# Designing a minibinder against a DUF2007 domain-containing protein

The target was a DUF2007 domain-containing protein from Gammaproteobacteria.

Target sequence: MKLVYTHESKILVDSVRLLLEENGISTTLRNEFSSSAVGELSPIDTWPEVWVDEHSYLRATKVIDAMNSQIEERAWRCSGCGEENEATFEICWNCLKERVE

Starting binder sequence: GKEEEAELKAELQAYRKELHDLRKEFMQAYEDWYNKNKGKDDKKAEEVARLFSFLLGRLMRKILRKIVRIKKRLKKVKAANQ

Backbone model:
Amino acid sequence: MKLVYTHESKILVDSVRLLLEENGISTTLRNEFSSSAVGELSPIDTWPEVWVDEHSYLRATKVIDAMNSQIEERAWRCSGCGEENEATFEICWNCLKERVE
Amino acid sequence: GKEEEAELKAELQAYRKELHDLRKEFMQAYEDWYNKNKGKDDKKAEEVARLFSFLLGRLMRKILRKIVRIKKRLKKVKAANQ
């Protein structure tokens, strides 16, 4: 197994895991069980980690790299409530109004 | 009938709450990260912000798809209840 992603933010790590699984890539999450309640440990030994099998590694890194390139897609603003919506949203997340072409 | 309509409306409201809670949770997590890391590398902070937004958007899209299915079913159920 090979490490493909780690970050101090658990939400980011969990979200990258979800993204990889949506792309058909099985993942294993590794967490350090070390508590920081008593004393501070090295930050890297407490970070959650996403691991994949060796045969999936290249595909996983491509998915993660493509994640950054898709950031540039154009958001849209809802004509009904004014909220900003991601390019891939079919309806407004706030008021549920359909996107105006 | 009317019972199914009420159940679908409740499910819809639950997903709407989940969307708002998810967005709030991500914004808080980014603020926490930013406060620990501010002043170190502005370019890295922008890249991390874009990553948070992208992943939040992917998760919200999944919930929005469920909401679309519920809205379609509600339209059918409401028509049948008339």

All structures and changes in binding described here were predicted by computer, and none was measured.

## Step 1: R58W

R58, in the binder's second helix, formed a salt bridge with target E22 and was changed to tryptophan. The predicted effect was large and positive, and R58W became the running best. W58 lay against target L18, L19 and E22. Covering the leucines on this target helix with a broad ring was probably worth more than the charge pair, since exposed salt bridges compete with water and often contribute little.

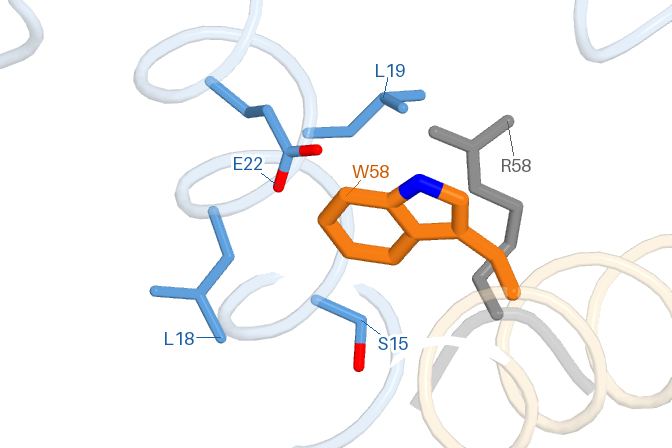
R58W beside target S15, L18, L19 and E22, with the old side chain in gray, the new one in orange and target residues in blue. These views use one predicted model apiece and draw its polar contacts as dashes; the discussion ignores those that don't recur across predictions.

## Step 2: F52H/M60F

In the binder's second helix, F52 touched target I11 and L12, while M60 rested on target F89 and W93. Changing both was computed to be highly unfavorable, and the running best stayed as it was. The binder could no longer be placed with confidence, so there were no reliable new contacts to read. Histidine may have been too polar for its patch, or phenylalanine too rigid to replace methionine, but this step could not separate the two.

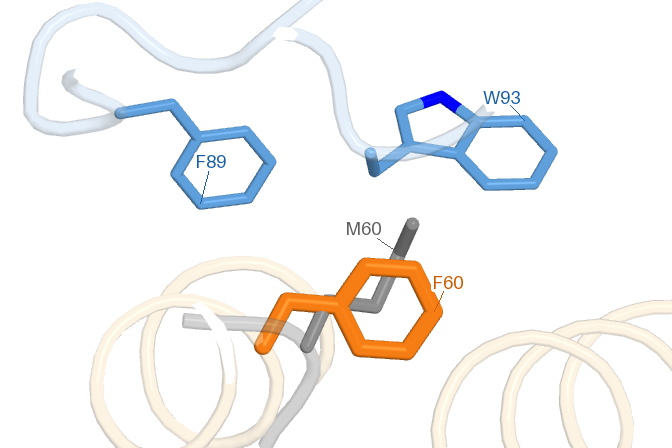
M60F with target F89 and W93.

## Step 3: W33Y

W33, in the binder's first helix, packed against target E8 and hydrogen-bonded to it. With tyrosine there, the predicted effect was neutral, and the change was not kept. Y33 lacked the hydrogen bond but lay against target H7 and E8. Either aromatic ring seemed adequate for this loop.

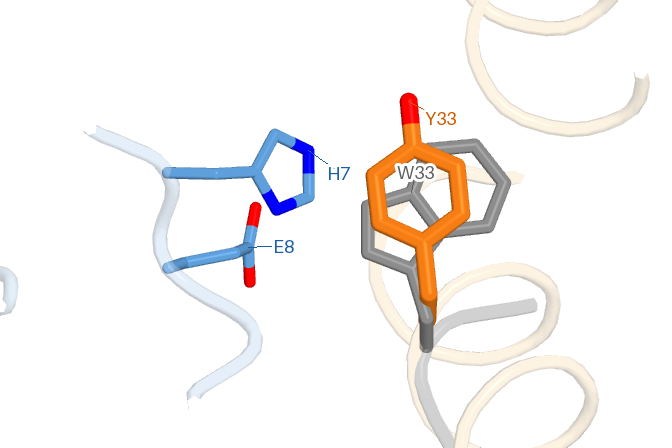
W33Y with target H7 and E8.

## Step 4: L55E

Binder L55, in the second helix, sat against target L12, S15 and M67. Glutamate in its place had a strongly negative predicted effect and was discarded. The model found no trustworthy arrangement of the complex. The likely reason was that a carboxylate in this largely nonpolar site would have to shed its water without finding a compensating charge.

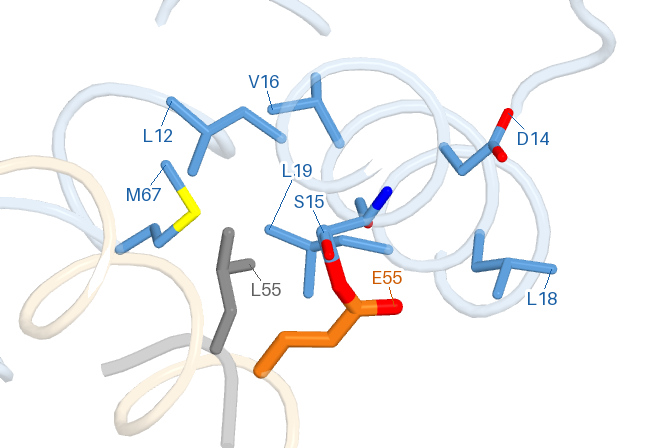
L55E among target L12, D14, S15, V16, L18, L19 and M67.

## Step 5: H20L/F52D

Binder H20, in the first helix, touched target W93 and N94, and binder F52 covered target I11 and L12. The pair of changes was computed to be unfavorable, leaving the running best in place. L20 retained only W93, and D52 made no lasting contact. The binder also shifted, so that its W33 left target E8 and its K62 lost a salt bridge to target E22. A short, charged side chain was a plausible misfit over I11 and L12, although H20L may have shared the blame.

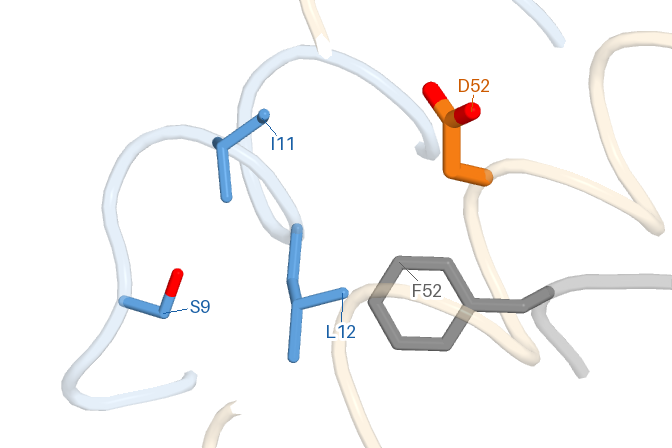
F52D near target S9, I11 and L12.

## Step 6: K43E/F52L

K43, in the binder's second helix, had no consistent contact with the target, whereas F52 lay on target I11 and L12. The predicted effect of changing them was negative, and neither change was kept. E43 likewise stayed clear of the target, and L52 touched only L12. Leucine may have covered the patch less well than a ring, though the charge reversal at 43 could also have mattered.

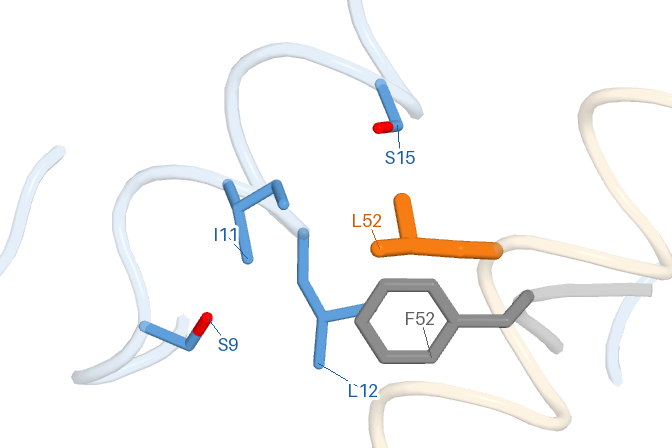
F52L near target S9, I11, L12 and S15.

## Step 7: F52L/G57R

Here the change at binder F52, which touched target I11 and L12, was paired with one at G57, a second-helix residue that only grazed target E86 and F89. The combination was computed to be very unfavorable and was dropped.

L52 reached both I11 and L12 this time. R57 packed against target E86 and formed a salt bridge with it, and binder K44 gained another with target E8. However, binder F26 lost target I11, and binder W33 lost both its packing and its hydrogen bond to E8. The long arginine may have altered how the binder sat, and the new charge pairs did not rescue the design.

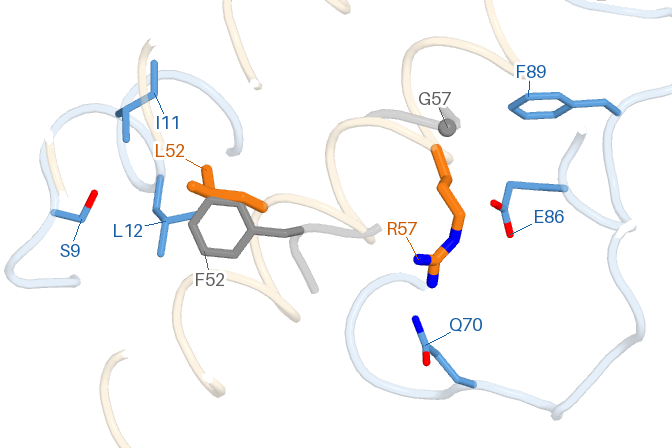
F52L and G57R with target S9, I11, L12, Q70, E86 and F89.

## Step 8: L51Y/F52Y

These neighbors in the binder's second helix both became tyrosine. L51 had touched target M67, and F52 target I11 and L12. The predicted effect was negative, so the running best still carried only R58W. Y51 spread over target Y5, L12 and M67, while Y52 hydrogen-bonded to target S9 and kept L12 but not I11. The contacts did not clearly explain the decline, though the added bulk and hydroxyl groups may have fitted poorly on a mostly nonpolar surface.

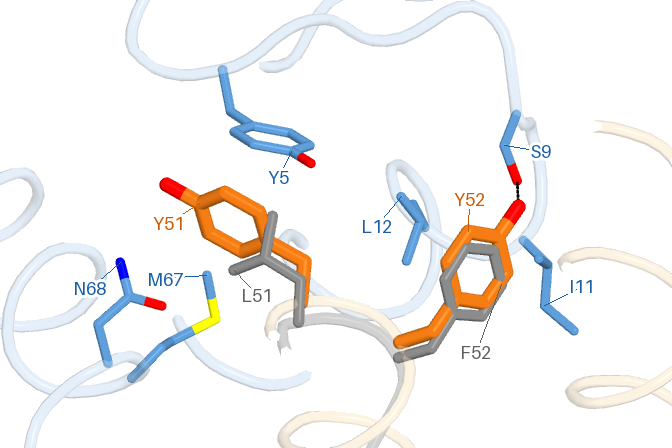
L51Y and F52Y with target Y5, S9, I11, L12, M67 and N68.

## Step 9: W33Y/G57A

Binder W33 packed on and hydrogen-bonded to target E8, and binder G57 lay just within reach of target E86 and F89. Together the changes were computed to be favorable, and both joined R58W in the running best.

Y33 again lay on target H7 and E8, and A57 settled against E86 and F89. Binder V48 also gained contact with H7, and binder R61 formed a hydrogen bond to the backbone of target T88. Since W33Y alone had been neutral on the same background, G57A was the likely source of the gain. Its methyl group probably filled a small gap, and alanine also stabilizes a helix better than glycine does.

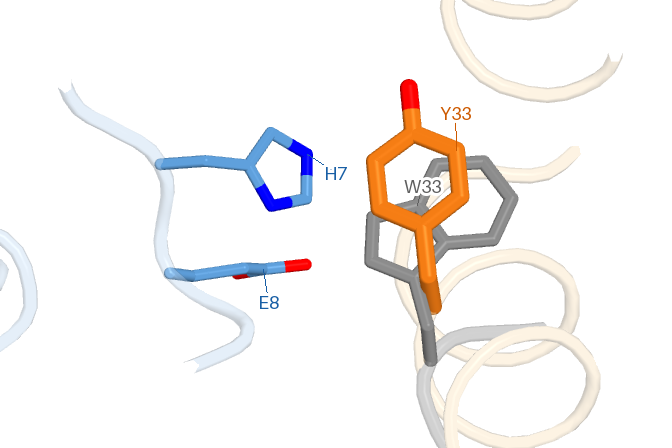
W33Y beside target H7 and E8.

## Step 10: L12I

The binder's own L12, in its first helix, only brushed target L96. Swapping it for isoleucine had essentially no predicted effect, and leucine was retained. I12 was just as marginal a contact, and binder L51 lost touch with target L12. A conservative change at the rim of the interface probably had little to act on.

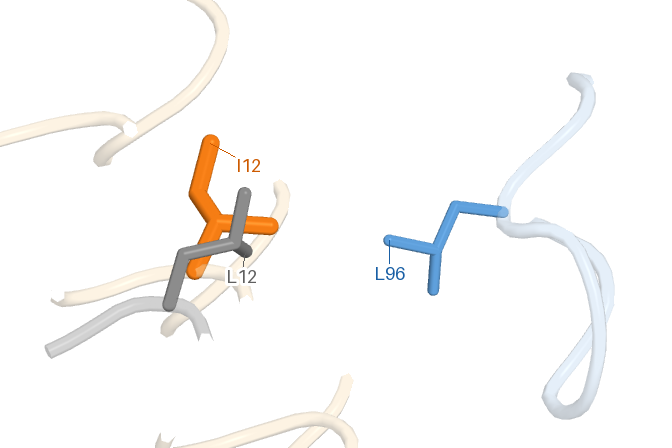
Binder L12I near target L96.

## Step 11: F54Y/L64F

In the binder's second helix, F54 touched target M67 and Q70, and L64 nestled against target F89, I91 and W93. The predicted effect of enlarging both was sharply negative, and the running best was unchanged.

Y54 kept only M67, while F64 had the same partners as the leucine. Binder R61 now hydrogen-bonded to target T88 without its former backbone bond, and binder L12 reached target L96. Binder A57 lost target E86, and binder L51 lost target L12. These rearrangements suggested crowding, but either change could have caused it.

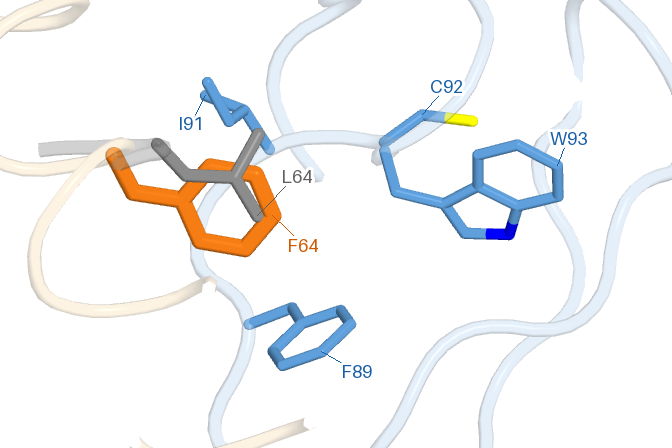
L64F with target F89, I91, C92 and W93.

## Step 12: K36R/R65P

Binder K36, in the first helix, packed against target E8 and formed a salt bridge with it. Binder R65, in the second, formed one with target E90. This step was computed to be unfavorable and was not carried forward. R36 preserved the salt bridge but not the packing, and P65 had no stable partner. Binder F52 picked up target I11, while binder L51 lost target Y5. Proline was the stronger suspect, because it removed a charge pair and tends to kink a helix, but it was not tested alone.

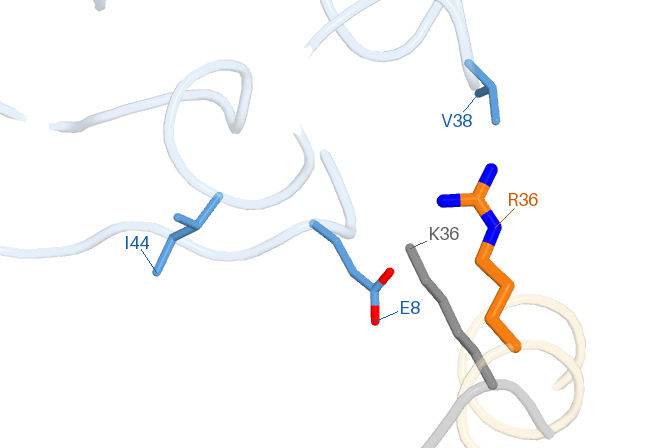
K36R with target E8, V38 and I44.

## Step 13: W58R

Binder W58, which covered target L18, L19 and E22, was returned to arginine. The predicted effect was large and negative, so tryptophan stayed. R58 regained its salt bridge with E22 and touched L19, but left L18 uncovered, and binder V48 lost target H7. This mirrored step 1 and supported the inference that the site favored a broad nonpolar surface over a matching charge.

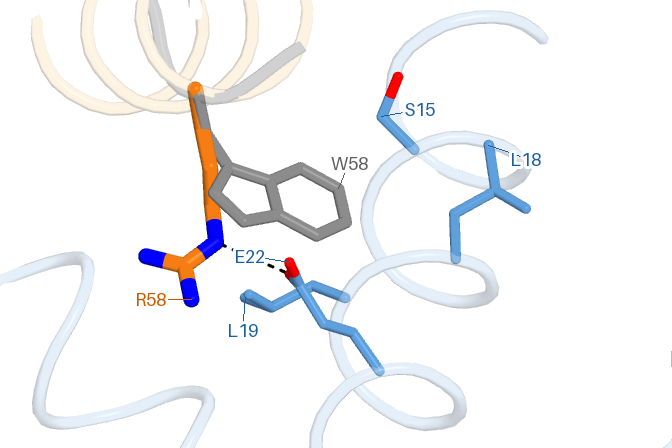
W58R with target S15, L18, L19 and E22.

## Step 14: V48S/F54A

In the binder's second helix, V48 rested on target H7, and F54 on target M67 and Q70. Making both smaller was computed to be favorable, and the two changes entered the running best.

S48 hydrogen-bonded to H7, and A54 kept M67 while giving up Q70. Binder L51 newly reached target N68, and binder W58 extended to M67. Serine may have suited the polar histidine better than valine did, and removing the ring at 54 may have let its neighbors move closer. Neither change was isolated, so the gain belonged to the pair.

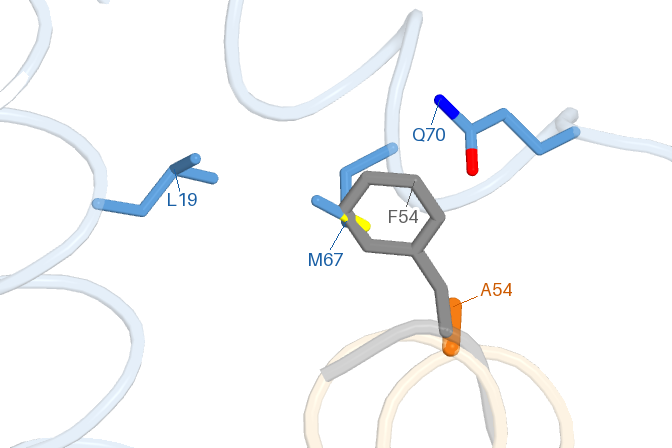
F54A with target L19, M67 and Q70.

## Step 15: E47R/I67V

Binder E47 made only glancing contact with target N68, and binder I67, farther along the second helix, lay on target I91 and L96. The predicted effect was negligible, and the running best did not change. R47 merely skimmed target D65 and N68, V67 kept both of the isoleucine's partners, and binder H20 gained a hydrogen bond to target N94. The slightly smaller valine appeared able to do the same job.

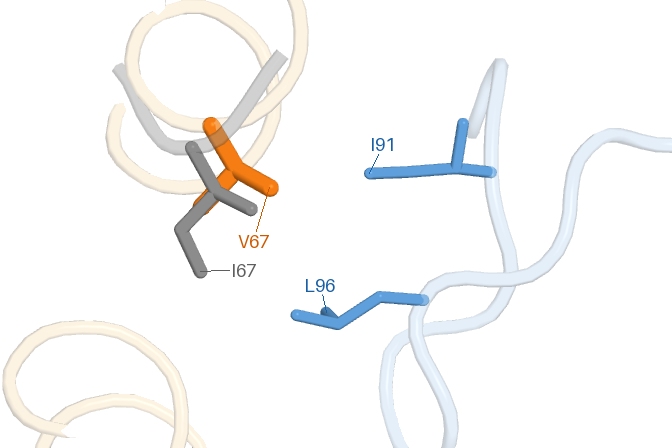
Binder I67V with target I91 and L96.

## Step 16: R16K

R16, in the binder's first helix, hydrogen-bonded to the backbone of target N94 and leaned on target L96. Lysine was computed to be about equivalent and was not adopted. K16 kept the L96 contact without the hydrogen bond, suggesting that this bond contributed little.

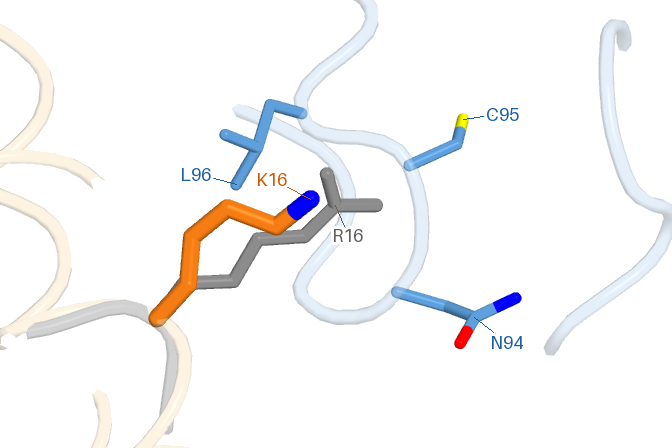
R16K with target N94, C95 and L96.

## Step 17: D32K/E47R

Binder D32, in the first helix, had no regular target partner, and binder E47 hardly reached target N68. Reversing both charges was neutral in its predicted effect, and the running best was retained. K32 remained out of contact and R47 stayed marginal, although binder R50 gained a hydrogen bond to the backbone of N68. Both changed positions were probably too peripheral to matter much.

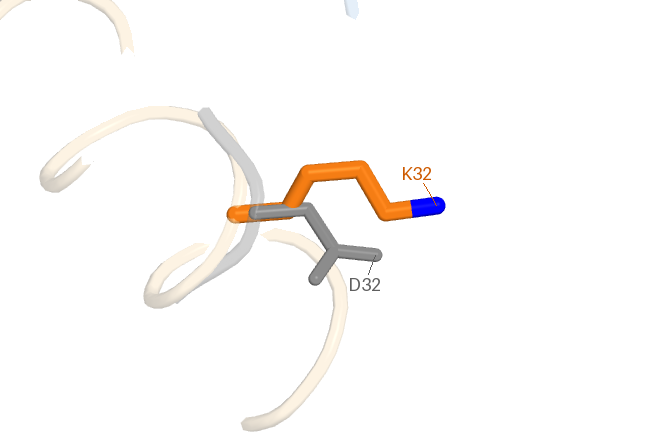
D32K, with no target residue close enough to be drawn.

## The final design

The best design overall came from step 14 and carried W33Y/V48S/F54A/G57A/R58W. Relative to the start, the predicted effect was strongly positive, and the interface was modelled with confidence.

Final binder sequence: GKEEEAELKAELQAYRKELHDLRKEFMQAYEDYYNKNKGKDDKKAEESARLFSALLAWLMRKILRKIVRIKKRLKKVKAANQ

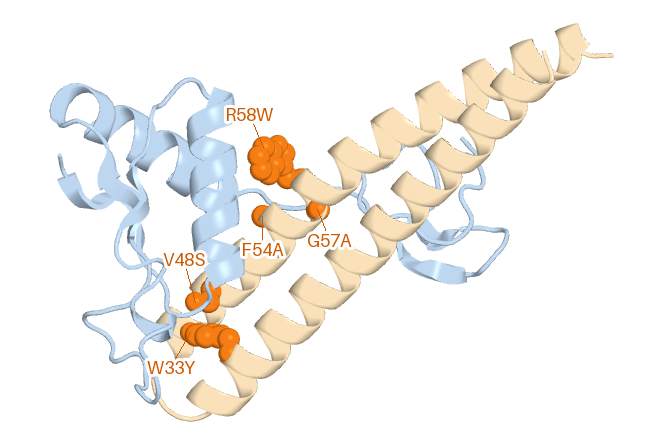
The whole final complex, with the target in pale blue, the binder in pale orange and side chains that differ from the start as orange spheres.

## What the predictions favored

The predictions favored nonpolar cover on two target surfaces. On the helical one, binder L51, F52, L55 and W58 covered target L12, L18, L19 and M67, with binder F26 on target I11. The clearest preferences were tryptophan over arginine at 58 and leucine over glutamate at 55. Every design that replaced F52 fared worse, though each carried a second change. On the other surface, binder L19, H20, R23, M60, L64, I67 and V68 lay against the loop bearing target F89, I91 and W93, where the combinations that put phenylalanine at 60 or 64 were strongly disfavored.

Small residues did well at binder positions 54 and 57, with alanine at each. Around target H7 and E8, the favored design had serine at 48, adopted together with A54, and tyrosine at 33, where tryptophan had served equally well. Binder K36 and K62 supplied salt bridges to target E8 and E22, while conservative changes at binder positions 12, 16 and 67 made little difference.

The predictions argued against putting charge on the nonpolar patches or giving up packing for a salt bridge. From paired changes, they also cautioned against extra bulk at binder positions 51, 54 and 57, and against proline within the second helix.